# Minibinder substitutions against a Geothrix methyltransferase

The target is a SAM-dependent methyltransferase from Geothrix, possibly a single domain of it.

Target sequence: MTGHTPETLADPSRPPSVAFTLRPIGIVHQAPKKPVRPPKYFAPIQRATLELFRPYLPGLAGLYEGVELWVVTCHAPSGQVPADAWQGGDGVPGVFATTTVERPNPIEFLRARLVDIDRERGLLQVVGLDVEEGAALLDIRLATSPHHRLTRPGE

Starting binder, 63 residues: GEVEITFIFPNYRYARRFGRAWLRRAARTGVEVLSLTIYPVGSEDPDDIREDAETVLRVRYRV

Folding the sequences together gives this model.
């Protein structure tokens, strides 16, 4: 006699699952951490490489070194995310007022600076990007537009 | 509940590489993976591996 195990079926009070298809435009490669620390010189700068797939290379037109990018990536979730994990209360901010990685969707939205671009190979070297190695690159877009840049009055 | 995500990569090698990285992180972060399948777009046979074809990676996991 086997006792009834509690159901693992979907909760009928939840909305149905929504399936959609993502077409990654590339992959993120993180540079290995360098142990060298010169006493009086710059520490080596860790870089990430955005590798764009061949069909998307024409989209690089107009990008140039020095621009800042919003980078959108996807990877496996950061862990179990209980239904109430994004709620605030008792002095704790809700998830949307934070930059925590434990979010409803496994999407990172981060800012990085483009420091080198190889247009023929689709390789973008960026700094400031802290995402998991091998993350799928979903999108990049210019974070700063020169014609929308504001300066302080009198500049 | 369950989440299902379908990714389409330009070729089999990229799909496999991402799938391995995905599973490695899922294991480290404690995610219950229900399935991960890789097959070429338009194929009904998951053993049909075409290295240069657009390749689907479909993953399902519990939240």
């Amino acid at each position: 006699m086997t006792g009834h195990t509690p159901e693992t079926l979907a909760d009928p009070s939840r909305p149905p699952s929504v399936a959609f298809t993502l077409r990654p435009i590339g992959i993120v490669h993180q540079a290995p951490k360098k142990p060298v620390r010169p006493p009086k010189y710059f520490a080596p700068i860790q870089r990430a490489t955005l590798e764009l797939f061949r069909p998307y290379l024409p989209g690089l037109a107009g990008l140039y070194e020095g621009v800042e990018l919003w980078v959108v990536t996807c990877h496996a979730p950061s862990g179990q995310v209980p239904a109430d994990a994004w709620q605030g209360g008792d002095g704790v901010p809700g998830v949307f007022a934070t930059t925590t990685v434990e979010r409803p969707n496994p999407i990172e939205f981060l800012r990085a600076r483009l420091v080198d671009i190889d247009r023929e190979r689709g390789l973008l070297q960026v700094v400031g990007l802290d995402v998991e190695e091998g993350a799928a690159l979903l999108d990049i877009r210019l974070a700063t537009s020169p014609h929308h840049r504001l300066t302080r009055p009198g500049e | 509940g369950e989440v299902e995500i379908t990714f389409i990569f330009p070729n089999y090698r990229y799909a496999r590489r991402f799938g391995r990285a995905w599973l490695r992180r899922a294991a480290r972060t404690g995610v219950e993976v229900l399935s991960l399948t890789i097959y070429p777009v338009g194929s009904e046979d998951p053993d049909d591996i075409r290295e240069d074809a657009e390749t689907v990676l479909r993953v399902r996991y519990r939240v």

All structures here, and all verdicts on whether binding rises, falls or holds, are computed rather than measured.

## The first strand and the contacts around target P77

The first design makes two binder substitutions, E2Q and F7N. E2 grazes target S17, while F7 packs against target L22, P24 and C74. The change is predicted to hurt binding and is dropped. Q2 stays peripheral, and N7 keeps only P24. A small polar amide probably suits this hydrophobic patch poorly, though the two substitutions are not separated.

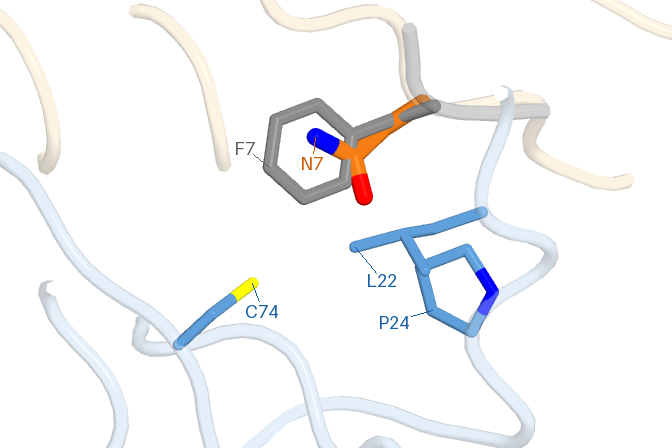
F7N with target L22, P24 and C74; close-ups show the old side chain in gray, the new one in orange and target residues in blue. Dashes in these pictures mark polar contacts in a single prediction; the text counts only contacts that most of the models share.

Y61F removes the hydroxyl from a third-strand tyrosine that rests on target P77. Predicted affinity is far lower than for the best design so far, so Y61 stays. F61 still rests on P77, and the contacts do not explain the loss.

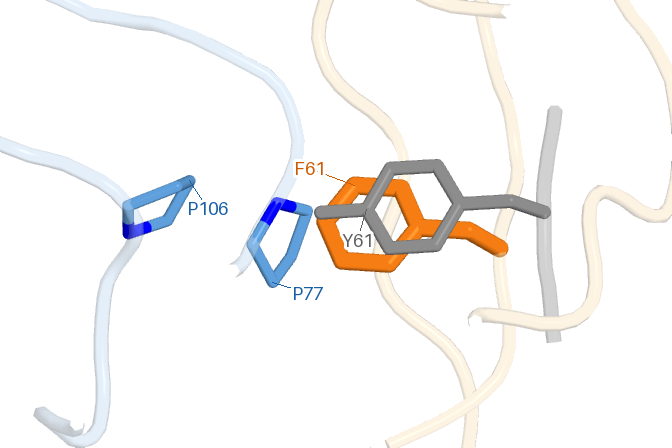
Y61F with target P77 and P106.

G30Y replaces a loop glycine that brushes target Q80. This sequence is predicted to bind about as tightly as before and is not kept. Y30 packs against Q80, but that contact seems to add little.

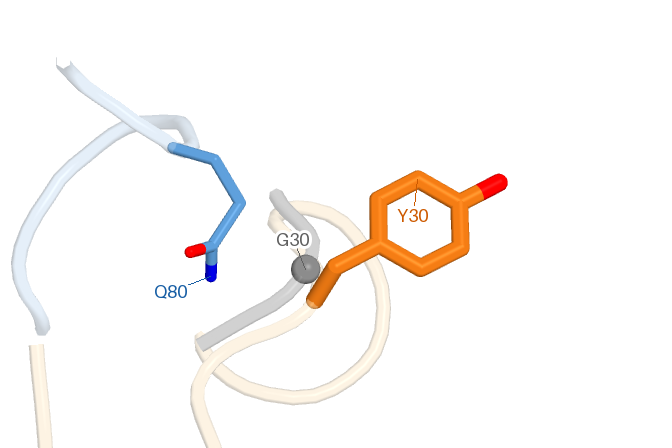
G30Y with target Q80.

The next design combines V31M and R62S. Loop residue V31 sits against target P77 and G79, and third-strand R62 grazes target Q80. The pair is predicted to weaken binding and is dropped. M31 also reaches target S78, while S62 has no stable contact. Binder T29 trades its hydrogen bond to the P77 backbone for backbone bonds with G79 and Q80, so the longer methionine may disturb how these loops meet.

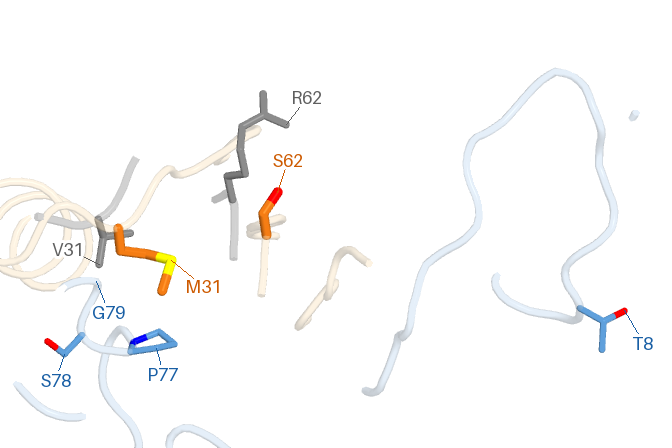
V31M and R62S with target T8, P77, S78 and G79.

## The helix and its neighboring strands

R17L comes with T37S. Helix residue R17 hydrogen-bonds to target H29, and second-strand T37 has no lasting target contact. Predicted affinity is similar to that of the best design so far, and neither is adopted here. L17 packs against target I27, which binder Y14 no longer does, and S37 makes no stable contact. The bond to H29 appears dispensable.

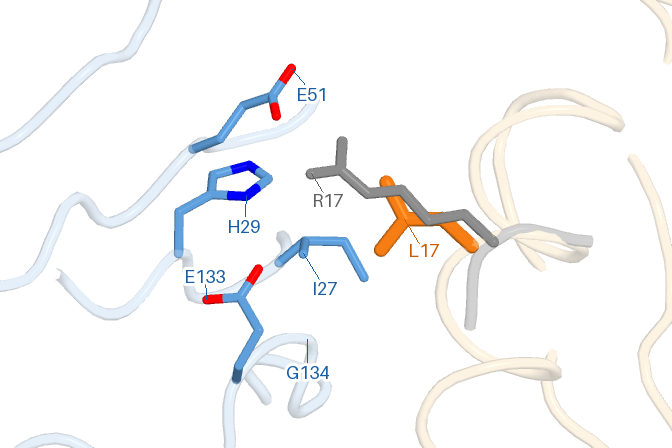
R17L with target I27, H29, E51, E133 and G134.

A21V and R25N both alter the helix. A21 lightly touches target H75, E133 and G134. R25 packs against target H75, A76 and E132, bonds to the A76 backbone and forms a salt bridge with E132. The sequence is predicted to bind more loosely and is discarded. V21 packs on G134 and N25 bonds to E132 and the E133 backbone, but the binder shifts and its Y14 loses target I27 and E51. Asparagine may lack the reach and charge to hold the helix in place, or valine may crowd it.

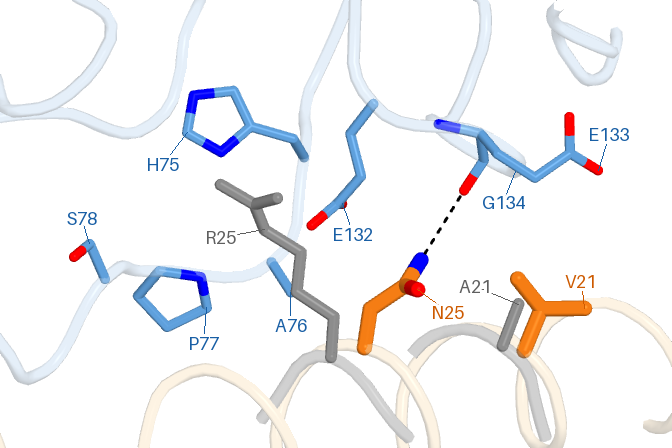
R25N and A21V with target H75–S78 and E132–G134.

R25L and R28D replace the two helix arginines that form salt bridges with target E132. The change is predicted to hurt binding badly and is dropped. The binder can no longer be placed reliably, so new contacts are unknown. Removing both positive charges and adding a negative one near E132 is a plausible cause.

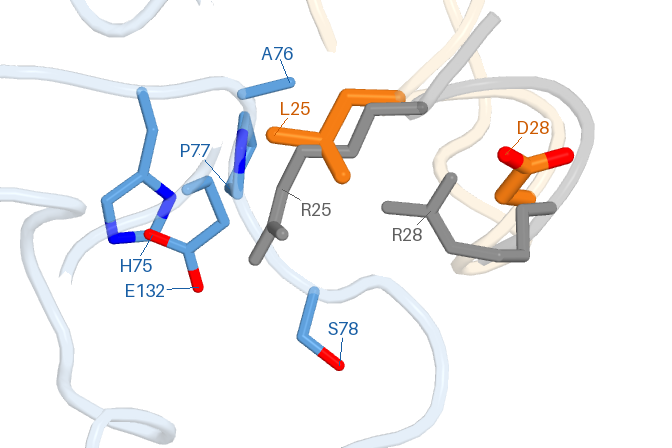
R25L and R28D with target H75–S78 and E132.

E2D and F7L return to the first strand, where E2 grazes target S17 and F7 covers target L22, P24 and C74. Predicted affinity is lower, and the starting design remains the best so far. D2 has no stable contact, and L7 keeps L22 and P24 but misses C74. Both replacements of F7 lose C74, suggesting that the patch needs the ring's reach, although each comes with a substitution at position 2.

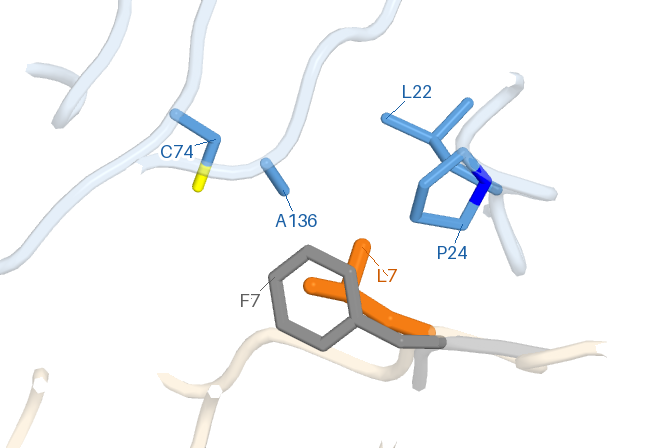
F7L with target L22, P24, C74 and A136.

R17L is now paired with A21S. R17 bonds to target H29, and A21 lies lightly against target H75, E133 and G134. The sequence is predicted to bind more tightly and becomes the best design so far. L17 has no stable contact, whereas S21 hydrogen-bonds to H75 and the E133 backbone. Since the earlier design with R17L was neutral, the likelier contributor is serine, which adds a hydroxyl with little bulk.

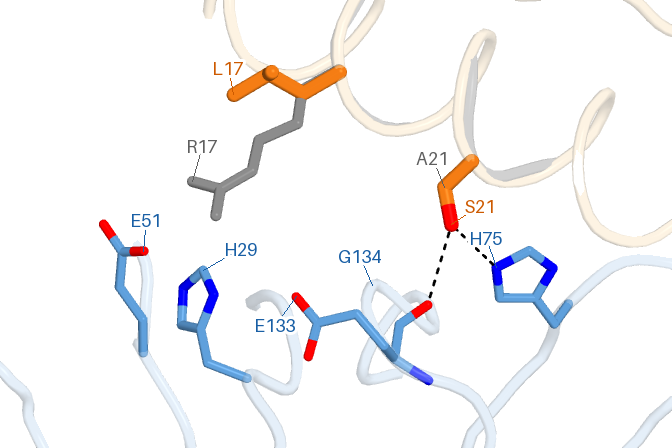
A21S and R17L with target H29, E51, H75, E133 and G134.

The next design carries A26M and R28K. On the helix, A26 just reaches target A76, and R28 pairs with target E132. The change is predicted to be very harmful to binding and is dropped. No reliable bound structure emerges. Lysine keeps the charge, so the long methionine is a suspect, but there are no contacts to confirm this.

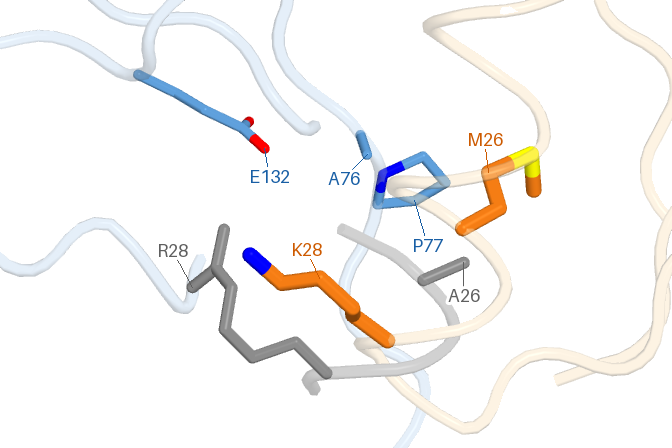
A26M and R28K with target A76, P77 and E132.

S21Q and R28Y replace the serine bonded to target H75 and E133 and the arginine paired with target E132. Predicted affinity falls far below that of the best design so far, so both are discarded. Q21 keeps only the E133 backbone bond, and Y28 has no stable contact. Glutamine may be too long for this close approach, and the lost salt bridge may add to the cost.

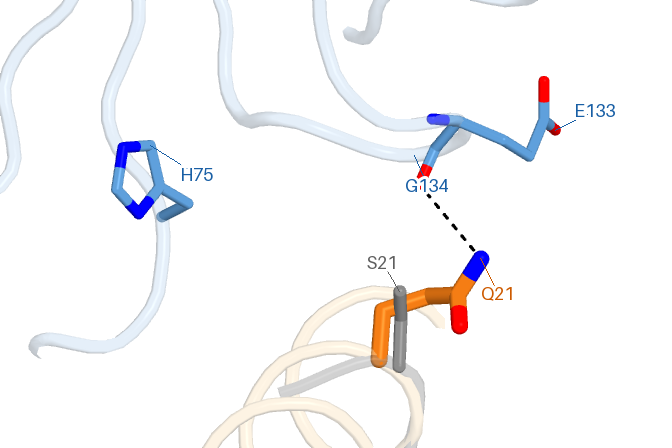
S21Q with target H75, E133 and G134.

## The third strand, helix and loops

L57V shortens a third-strand residue with no lasting target contact. The sequence is predicted to bind with about unchanged tightness and is not kept. V57 makes no stable contact either, which fits the result.

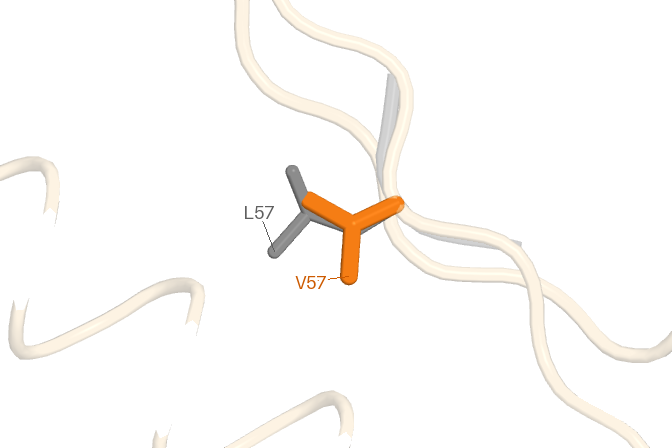
L57V, with no target residue near enough to draw.

F18T replaces a helix phenylalanine that now packs against target H75 and A136. The change is predicted to help binding and joins R17L and A21S in the best design so far. T18 hydrogen-bonds to the backbone of target G134. Binder F7 also gains packing with target A136, F9 with target I27, and S21 with G134. The hydroxyl probably satisfies a backbone group that phenylalanine cannot, while neighbors take up the packing.

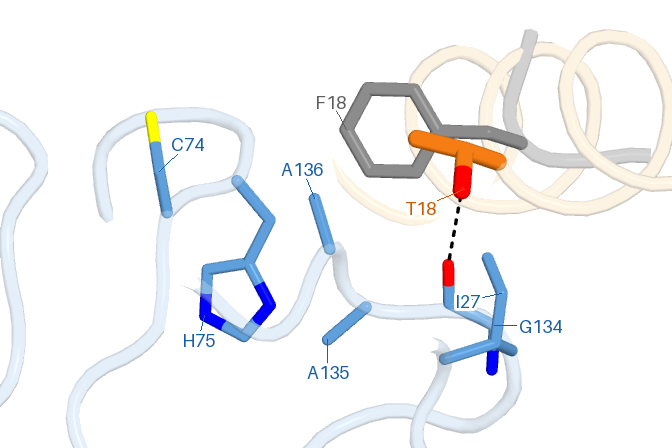
F18T with target I27, C74, H75 and G134–A136.

R28E comes with V31L. R28 pairs with target E132, and V31 rests on target P77 and G79. Predicted affinity is similar, and neither is kept. L31 preserves valine's contacts, while E28 puts a negative charge near E132. That this is tolerated suggests the R28 salt bridge is not essential in this design.

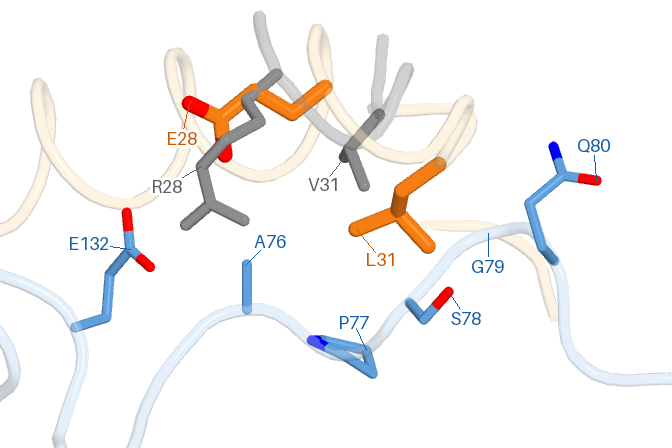
V31L and R28E with target A76–Q80 and E132.

P10S and V31I change two loops. P10 packs against target F53, and V31 against target P77 and G79. The sequence is predicted to bind much more loosely and is dropped. S10 only skims F53, I31 adds target S78, and binder R25 loses a hydrogen bond to S78. Losing proline's rigidity and its contact with the aromatic ring could be responsible, but isoleucine cannot be ruled out.

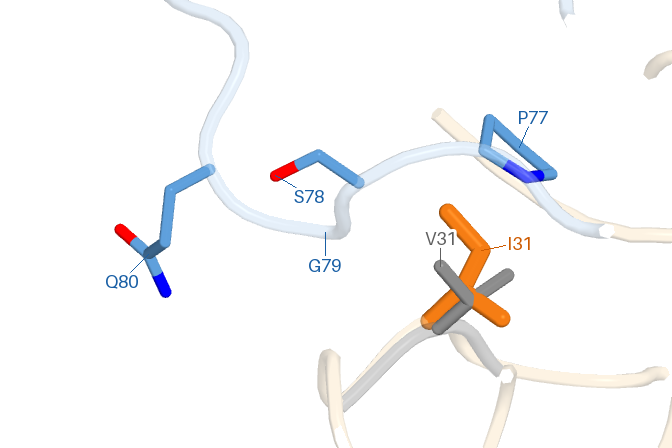
V31I with target P77, S78, G79 and Q80.

R13K and A26I alter helix residues that graze target E51 and A76, respectively. The change is predicted to be neutral for binding and is not adopted. K13 has no stable contact, and I26 still only grazes A76. Bulk alone at position 26 therefore seems not to explain the earlier result with A26M.

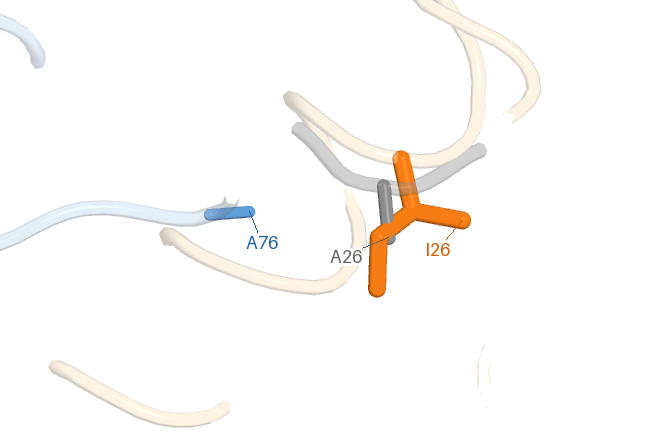
A26I with target A76.

G1R is combined with R28K. G1 brushes target P15, and R28 pairs with target E132. Predicted affinity is close to that of the best design so far, which stays in place. R1 brushes target V18, and K28 keeps the salt bridge. Lysine seems acceptable here, pointing toward A26M in the earlier pair, though the rest of the binder has since changed.

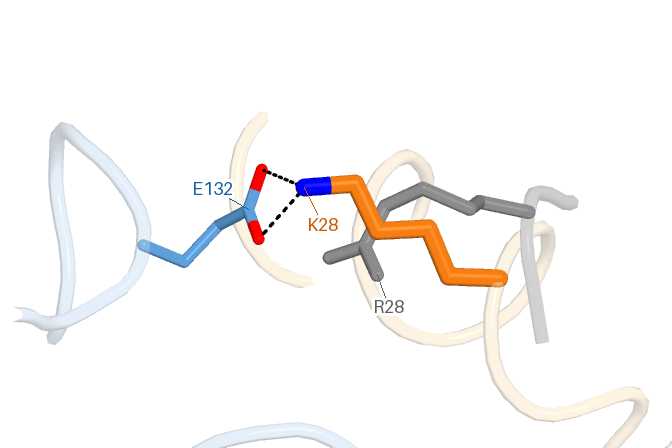
R28K with target E132.

R50Q and V56A change a loop residue and a third-strand residue, neither in lasting contact with the target. The sequence is predicted to bind more tightly, and both substitutions enter the best design so far. Neither new residue makes a stable contact. Binder T29 gains a backbone bond with target G79 and binder R25 loses its bond to target S78, but both shifts also occur in the neutral R28E/V31L design. The contacts leave the gain unexplained.

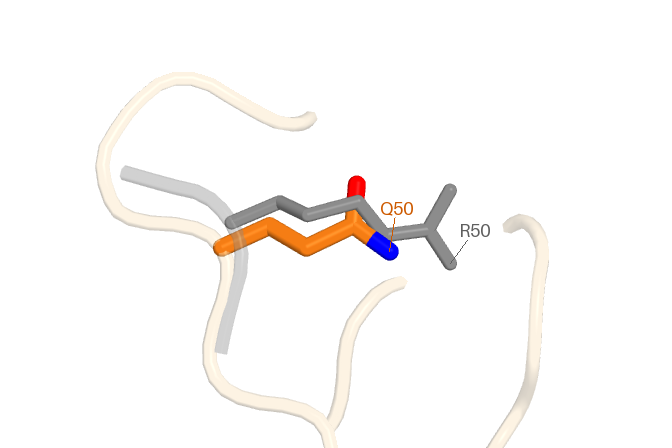
R50Q, with no target residue near enough to draw.

T18H replaces the threonine bonded to the backbone of target G134. The change is predicted to be neutral for binding, so T18 stays. H18 keeps that bond and packs against target H75, A135 and A136, while binder R24 loses its links to target E132 and E133. Since a ring fits here, hydrogen bonding probably matters more than small size.

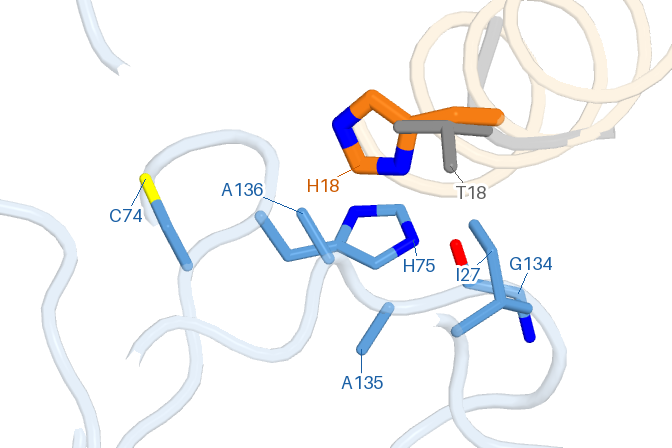
T18H with target I27, C74, H75 and G134–A136.

## What the target wants

The best design overall carries R17L, F18T, A21S, R50Q and V56A. It has a confidently modelled interface and is predicted to bind far better than the start.

Final sequence: GEVEITFIFPNYRYARLTGRSWLRRAARTGVEVLSLTIYPVGSEDPDDIQEDAETALRVRYRV

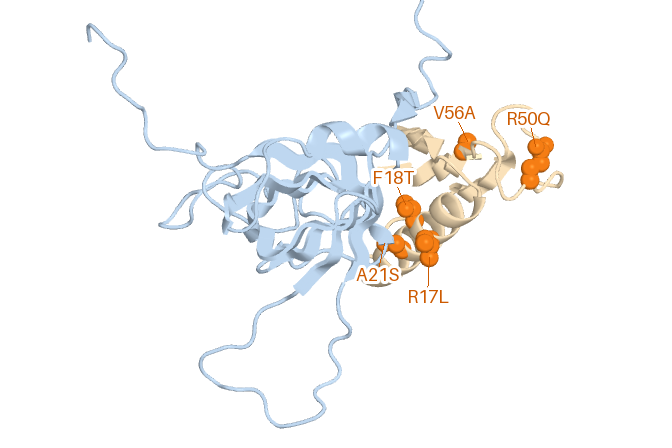
The final complex, with the target in pale blue, the binder in pale orange and side chains that differ from the start as orange spheres.

The predictions favor a first strand that pairs, through binder positions 2, 4, 6 and 8, with the backbone of target V18, F20 and L22. Beside it they favor large nonpolar side chains, with binder F7 on target L22, P24, C74 and A136. Binder F9, P10 and Y14 gather around target F53, and binder E54 pairs with target R23.

On the helix, the predictions favor a hydrogen-bonding side chain at position 18, threonine or histidine, and serine at 21, facing the backbone of target E133 and G134. Binder R24, R25 and R28 surround target E132. R25 looks the most important to keep among those varied, while position 28 tolerates lysine or glutamate. Binder W22, T29, V31 and Y61 enclose target P77, with tyrosine strongly preferred to phenylalanine at 61 and leucine tolerated at 31.

The predictions argue against shrinking F7, replacing R25 or P10, enlarging position 21, or using methionine at 26 or 31, though all these warnings come from paired substitutions. Extra contacts alone, as with G30Y, bring no predicted gain.